Tuning a minibinder against a Mesorhizobium transcriptional regulator

The target is a transcriptional regulator from Mesorhizobium, or possibly one domain of it. Its binding site spans helices bearing both charged and greasy side chains, along with a loop near the end of the chain.

Target sequence: MATDIGSDVKPDKISLRPVIGLTEGLSKGDLEQITIEAIRTHRRLRDAADTRCEEWRQTLSTEALDTVGPARIAYVVAMIEMHAQQAALSTLLDLLGHVPSVPAD

The starting binder, 92 residues long: MSLREIARRLERLLERSGSKGKANRAEGIRVFLKLLTLEDLLDEIIATGDRSGLEKVEEILEYVERNRGSLPETMEEIIVRIIKRIERAVKQ

Folding the sequences together gives this model.
């Protein structure tokens, strides 16, 4: 009941209204640099989540299956952080209007 | 569809990618975001063993393959990352 209204409106963009406000008035070049950094941040967050996933999978071979341990929690937290940042990245791409070239490190 | 098959389809996208990226900028954003979603689905499949997301994986691969003319340069990096993730999982 409480969430049906949000599902049709693409809540990703709504949840990122502060991003729209913060970027108002920036030049296209400045917005592009911010978006490039957001792509790099997304890479780092996904790499961190992959690392937590592997650590958690290794605990499944040695722990009781019916407990939620710190490795699973760390994985869930990393995934939440990555998905939240991914929503900001999606908004930045829409604002910029194209996917920028990202220099390798 | 197997993880190895997914990896091979992604490799073919890299072989044919011209990195032009100017034919349709809005389409490029959609393709980029679809690849991020593909990565999410594969991470779930690999982490949990739950293969229920494979139907969606197929849909995304078909979409990206249909729209390969709109592939932005940064997608090669994402595709390589996904392939490496799959290769690591298959070795286990």
């Amino acid at each position: 009941m409480a969430t049906d209204i949000g599902s049709d409106v693409k809540p990703d963009k709504i949840s990122l209204r502060p991003v729209i406000g913060l970027t108002e008035g920036l030049s296209k070049g400045d917005l592009e640099q911010i978006t490039i950094e957001a792509i790099r941040t997304h890479r780092r967050l996904r790499d961190a989540a992959d690392t937590r996933c592997e650590e958690w999978r290794q605990t499944l071979s040695t722990e009781a299956l019916d407990t939620v341990g710190p490795a699973r929690i760390a994985y869930v937290v990393a995934m939440i952080e990555m998905h939240a940042q991914q929503a900001a990245l999606s908004t930045l791409l829409d604002l910029l209007g194209h996917v920028p070239s990202v220099p390798a490190d | 569809m197997s993880l190895r098959e997914i990896a091979r389809r992604l490799e073919r996208l890299l072989e044919r990618s011209g990195s032009k990226g100017k034919a349709n900028r809005a389409e490029g954003i959609r393709v980029f975001l679809k690849l991020l979603t593909l990565e999410d689905l594969l991470d779930e499949i690999i982490a949990t063993g739950d293969r229920s997301g494979l139907e969606k994986v197929e849909e995304i691969l078909e979409y990206v393959e249909r729209n390969r003319g709109s592939l932005p340069e940064t997608m090669e990096e994402i595709i390589v990352r996904i392939i490496k993730r799959i290769e690591r999982a298959v070795k286990q």

The binder meets the site mainly with its second and fourth helices. Each step makes swaps in the template, the best binder so far, and is compared with it. Every binding verdict comes from a predicted interface, so structures and outcomes alike are computed rather than measured.

Is binding preserved, improved, or reduced after swapping aspartate 40 to glutamine and isoleucine 46 to tryptophan? Prediction: Greatly reduced. Both sit in the binder's second helix. Asp40 forms a salt bridge with the target's Arg46 and rests against its His83, while the backbone of Ile46 hydrogen-bonds to the target's Arg57. Glutamine gives up the charge and tryptophan adds bulk, but the variant has no reliable docked structure to show which matters.

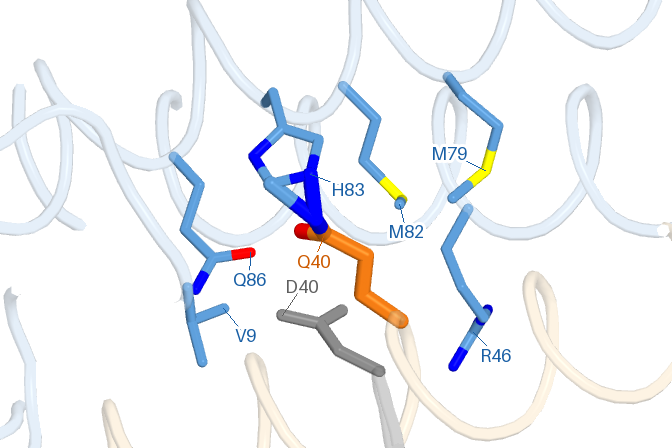
Aspartate 40 to glutamine, with the old side chain gray, the new one orange, and target residues including Arg46, His83 and Gln86 blue. Dashes in these pictures mark polar contacts in a single prediction; the discussion ignores those that don't recur across predictions.

Is changing isoleucine 46 to valine and arginine 81 to glutamine affinity-enhancing, affinity-reducing, or neutral? Prediction: Strongly affinity-reducing. Arg81, in the binder's fourth helix, lies near the target's Arg43 and Arg46. Glutamine should ease that repulsion, and valine is only a little smaller than isoleucine. Yet no convincing complex emerges, and the old contacts do not explain why.

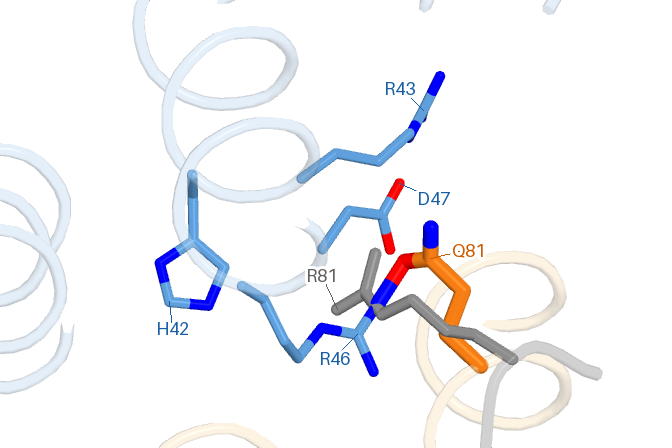
Arginine 81 to glutamine, near the target's His42, Arg43, Arg46 and Asp47.

Does swapping isoleucine 29 to serine and isoleucine 46 to glutamate strengthen or weaken the complex? Prediction: Weakens it. Ile29, in the binder's second helix, nestles against the target's Leu93, Gly97 and His98, which the small, polar serine only grazes. Glu46 hardly reaches the target's Arg57, and the backbone hydrogen bond there is gone. Either loss could outweigh the contacts gained elsewhere.

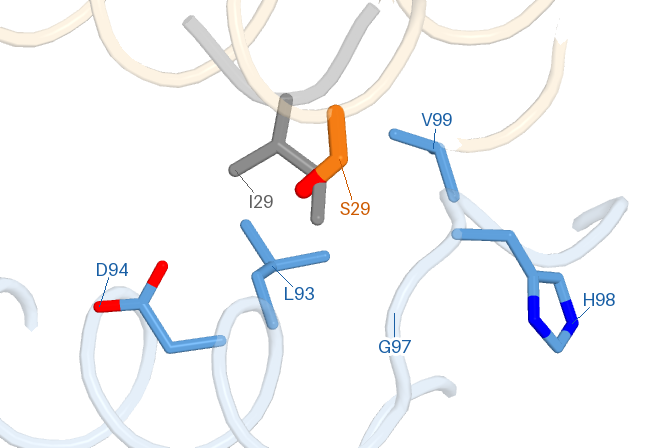
Isoleucine 29 to serine, beside the target's Leu93, Gly97, His98 and Val99.

With glutamate 73 to glycine and arginine 88 to methionine, is binding preserved, improved, or reduced? Prediction: Reduced. In the binder's fourth helix, Glu73 only brushes the target's Ser101, but Arg88 forms a salt bridge with the target's Asp50. Methionine cannot replace that charge, and glycine tends to loosen helices. Both explanations remain guesses, since the variant's placement is uncertain.

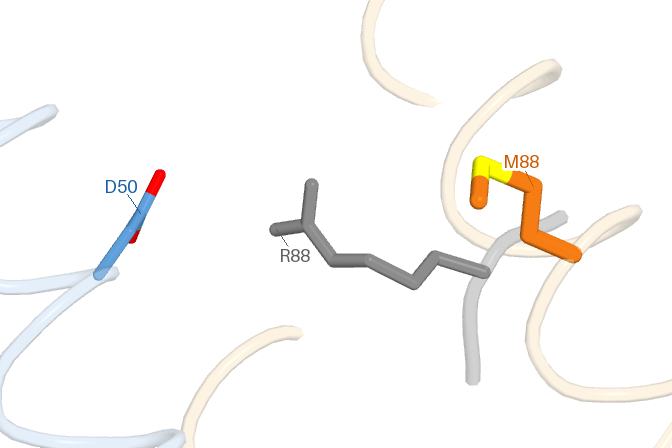
Arginine 88 to methionine, opposite the target's Asp50.

How does leucine 36 to phenylalanine with glutamine 92 to aspartate classify: affinity-enhancing, affinity-reducing, or neutral? Prediction: Neutral. In the binder's second helix, Phe36 keeps leucine's contacts with the target's His42 and Gln86 and extends to Leu89. At the binder's tip, Asp92 forms a salt bridge with the target's Arg57, which glutamine scarcely met. These additions bring no clear benefit, and the template stays as it is.

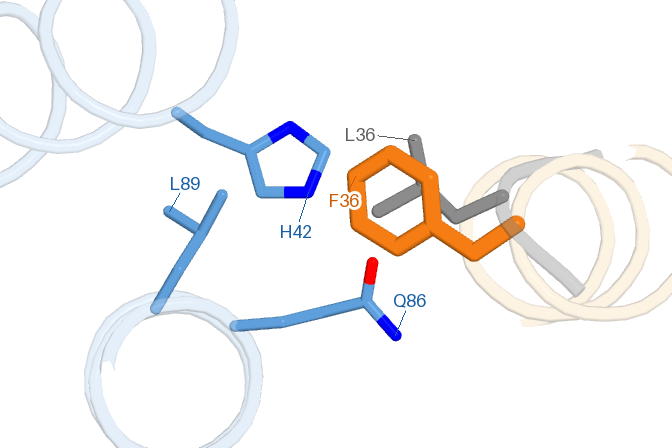
Leucine 36 to phenylalanine, among the target's His42, Gln86 and Leu89.

Is the complex stronger or weaker with isoleucine 29 to glutamate and leucine 36 to phenylalanine? Prediction: Much weaker. No dependable binding arrangement is found. Because Phe36 is tolerated in the previous step, suspicion falls on Glu29, which puts a charge where isoleucine covered the target's Leu93 and the adjoining loop. Burying a carboxylate without a partner is usually costly.

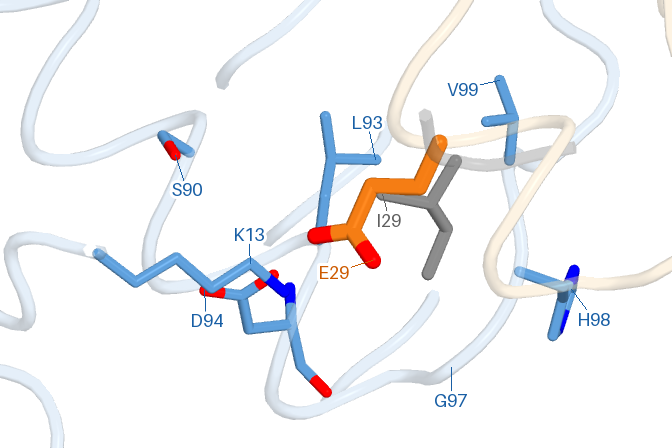
Isoleucine 29 to glutamate, with the target's Leu93, Asp94, Gly97 and His98.

Do glutamate 73 to alanine and glutamine 92 to tyrosine preserve, improve, or reduce binding? Prediction: They preserve it. The binder's Ala73 gives up a faint contact with the target's Ser101, and Tyr92 only skims the target's Arg57, much as glutamine did. Both positions seem peripheral in this template, which again goes unchanged.

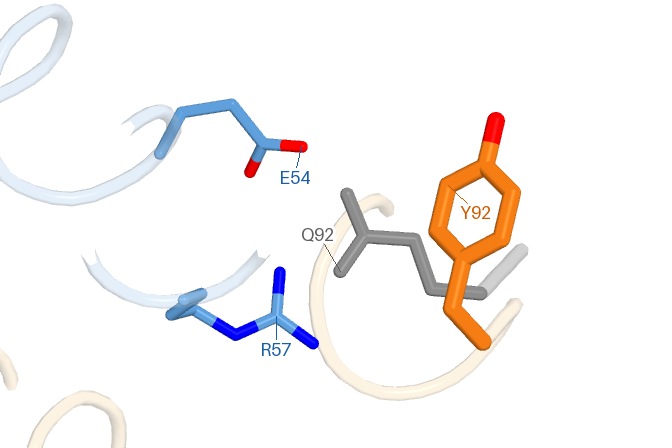
Glutamine 92 to tyrosine, near the target's Glu54 and Arg57.

Is the variant with proline 72 to methionine and arginine 81 to aspartate affinity-enhancing, affinity-reducing, or neutral? Prediction: Affinity-reducing. In a binder loop, Met72 leans on the target's Val99 as proline did. Asp81 turns repulsion from the target's Arg46 into a salt bridge, but lies near the target's negative Asp47. The binder also shifts: its Glu39 loses its own bridge to Arg46, and its Leu36 trades the target's His42 for Leu89. The new charge pair may simply come at the expense of an existing one.

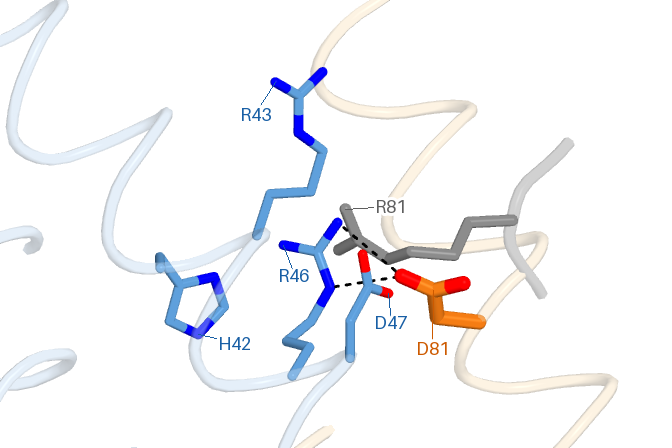
Arginine 81 to aspartate, facing the target's Arg43, Arg46 and Asp47.

Does swapping glutamate 27 to isoleucine and isoleucine 29 to valine strengthen or weaken the complex? Prediction: Strengthens it greatly, and this variant becomes the template. Position 27, in the binder's second helix, has no lasting contact with the target before or after. Val29 covers the same target residues as isoleucine: Leu93, Gly97 and His98. The binder's Thr74 gains a hydrogen bond to the backbone of the target's Pro100, but that bond also appears in the unhelpful Ser29 and Asp92 variants. Valine may fit more snugly, or Ile27 may steady the binder's fold. The contacts do not account for so large a gain, and neither swap can claim it alone.

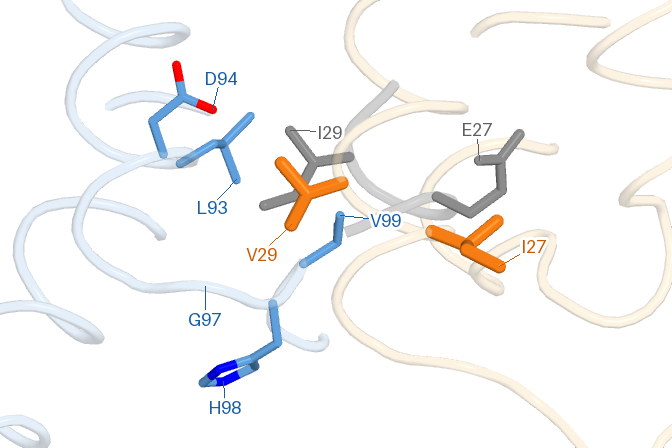
Isoleucine 29 to valine and glutamate 27 to isoleucine, with the target's Leu93, Gly97 and His98.

Is binding preserved, improved, or reduced following glutamate 77 to arginine and lysine 84 to arginine? Prediction: Preserved, and the template is kept. In the binder's fourth helix, Arg77 replaces a salt bridge to the target's Arg43 with a like-charge pairing, though it still lies against that residue. Position 84 stays clear of the target. The bridge appears dispensable, perhaps because water screens the charges.

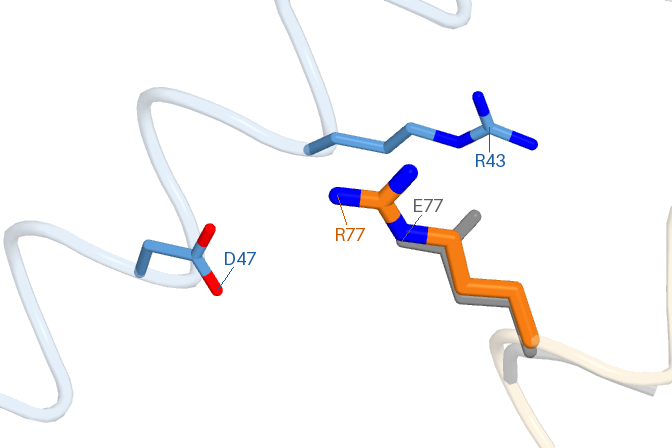
Glutamate 77 to arginine, beside the target's Arg43 and Asp47.

Does arginine 85 to tryptophan with glutamine 92 to glutamate count as affinity-enhancing, affinity-reducing, or neutral? Prediction: Affinity-reducing. In this template, Arg85 on the binder's fourth helix lightly touches the target's Asp50, and Gln92 rests on the target's Arg57. Neither replacement holds a contact, even though glutamate could in principle pair with arginine. Losing the positive charge near Asp50 or the packing at the tip may explain the drop.

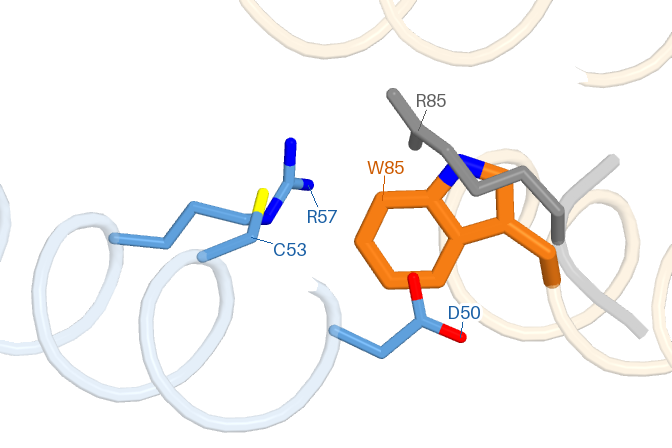
Arginine 85 to tryptophan, near the target's Asp50, Cys53 and Arg57.

Do phenylalanine 32 to tyrosine and leucine 36 to phenylalanine strengthen or weaken the complex? Prediction: They strengthen it, giving a new template. One turn apart on the binder's second helix, Tyr32 keeps the contacts with the target's Leu93 and Val99, while Phe36 spreads from the target's Gln86 to His42, Leu89 and Leu93. The binder's Thr74 adds a hydrogen bond to the backbone of the target's Val102. Fuller packing is a plausible cause, but Phe36 brought no clear gain alongside Asp92, so any benefit may depend on Tyr32 or the other swaps now in place.

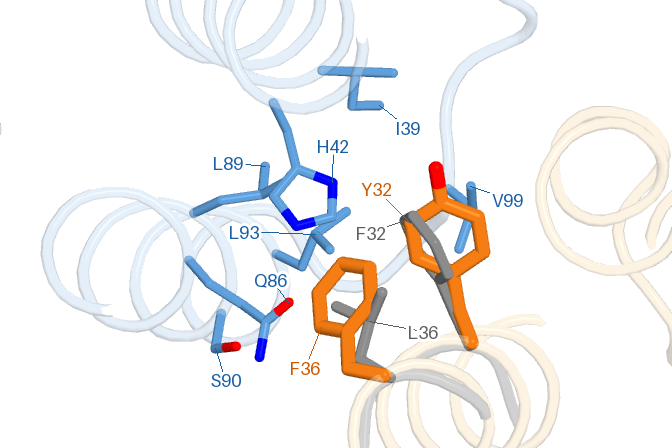
Leucine 36 to phenylalanine and phenylalanine 32 to tyrosine, against the target's His42, Gln86, Leu89, Leu93 and Val99.

After glycine 28 to glutamine and glutamate 39 to aspartate, is binding preserved, improved, or reduced? Prediction: Reduced. In the binder's second helix, Gln28 grazes the target's Val99 as glycine did, and Asp39 keeps the salt bridge to the target's Arg46. Farther away, the binder's Arg88 loses its bridge to the target's Asp50, and its Glu77 comes near the like-charged target Asp47. The shorter acid may pull the binder slightly out of place to reach its partner.

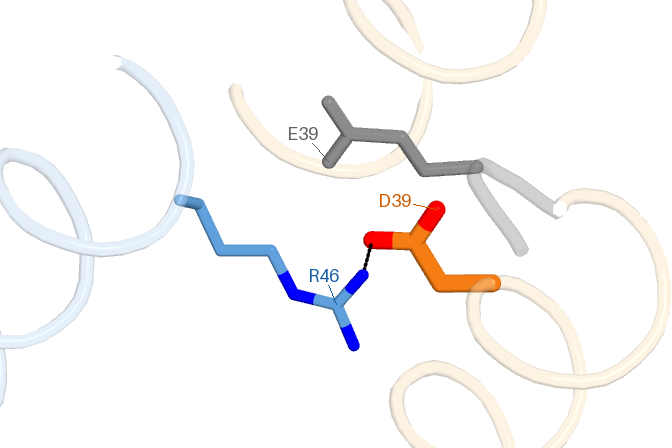
Glutamate 39 to aspartate, opposite the target's Arg46.

Is pairing glycine 28 to glutamine with leucine 33 to lysine affinity-enhancing, affinity-reducing, or neutral? Prediction: Neutral, so neither swap is adopted. The binder's Gln28 again hardly meets the target's Val99. Lys33, also in the second helix, exchanges leucine's packing on the target's Ser90 for a salt bridge with Asp94, apparently an even trade. Tolerance of Gln28 here points toward Asp39 as the previous step's problem, without proving it.

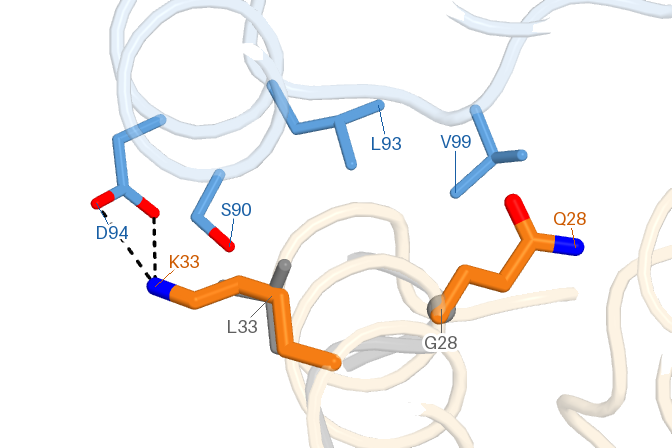
Leucine 33 to lysine and glycine 28 to glutamine, with the target's Ser90, Leu93, Asp94 and Val99.

Does combining leucine 33 to lysine with isoleucine 78 to glutamine strengthen or weaken the complex? Prediction: Does neither, and the template stands. The binder's Lys33 again pairs with the target's Asp94. In the fourth helix, Gln78 makes glancing contact with the target's His42, Arg43 and Arg46, where isoleucine had no steady partner. The binder's Thr74 loses its bond to the target's Val102 but picks up the target's Ile39 and Arg43, so gains and losses seem to cancel.

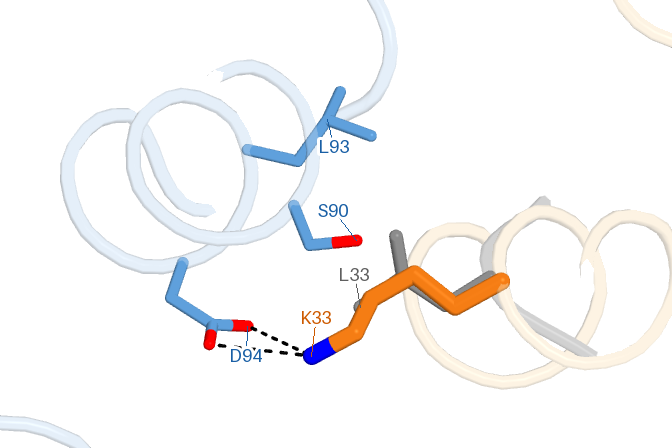
Leucine 33 to lysine, beside the target's Ser90, Leu93 and Asp94.

Is binding preserved, improved, or reduced with valine 29 to glutamate and threonine 74 to leucine? Prediction: Greatly reduced. The binder docks differently, with Glu29 leaving the target's Leu93 patch for Trp56 and Tyr75, and hydrogen-bonding to the latter. Thr74, in the binder's fourth helix, lay against the target's Val99 and Val102 and bonded to the backbone of Pro100 and Val102. Leucine lacks its hydroxyl and holds no contact. The swaps probably remove two footholds along the same loop, though their costs cannot be separated.

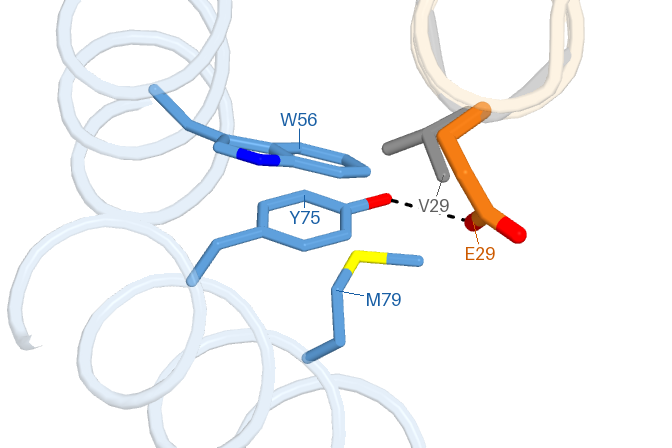
Valine 29 to glutamate, with the old binder laid onto the new pose near the target's Trp56, Tyr75 and Met79.

The best design overall carries glutamate 27 to isoleucine, isoleucine 29 to valine, phenylalanine 32 to tyrosine and leucine 36 to phenylalanine. It is predicted to bind far better than the start, with a confidently modelled interface.

Final sequence: MSLREIARRLERLLERSGSKGKANRAIGVRVYLKLFTLEDLLDEIIATGDRSGLEKVEEILEYVERNRGSLPETMEEIIVRIIKRIERAVKQ

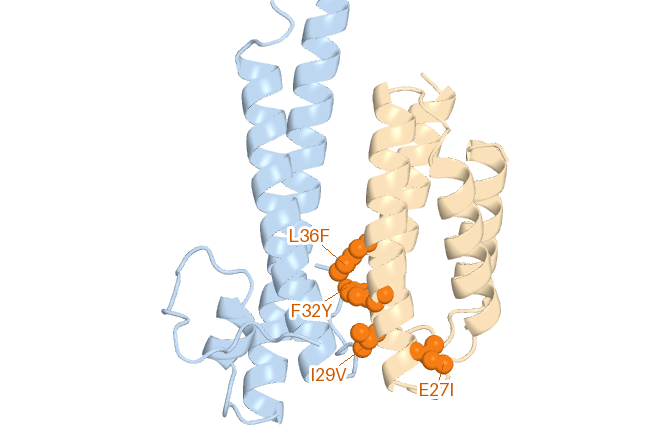
The whole final complex, with the target pale blue, the binder pale orange, and side chains that differ from the start as orange spheres.

For this target, the predictions favor a largely nonpolar stripe on the binder's second helix: a compact, branched side chain at 29 and aromatic rings at 32 and 36, together covering the target's Leu89, Leu93 and nearby loop. Isoleucine at 27 accompanies the largest gain without contacting the target. The binder's Thr74 supplies a small polar group suited to the loop's backbone.

On the charged side, the favored design surrounds the target's Arg46 with the binder's Glu39, Asp40 and Asp43, and meets the target's Asp50 with Arg85 and Arg88. Binder positions 33, 77, 78 and 84 appear more forgiving. Serine or glutamate at 29, a shorter acid at 39, and replacements for Asp40, Ile46, Thr74, Arg81, Arg85 or Arg88 all occur in variants predicted to bind less well. Because swaps come in pairs, these are cautions rather than individual verdicts. The predictions favor close nonpolar packing with the existing charge network intact, and give little reward for simply adding a salt bridge.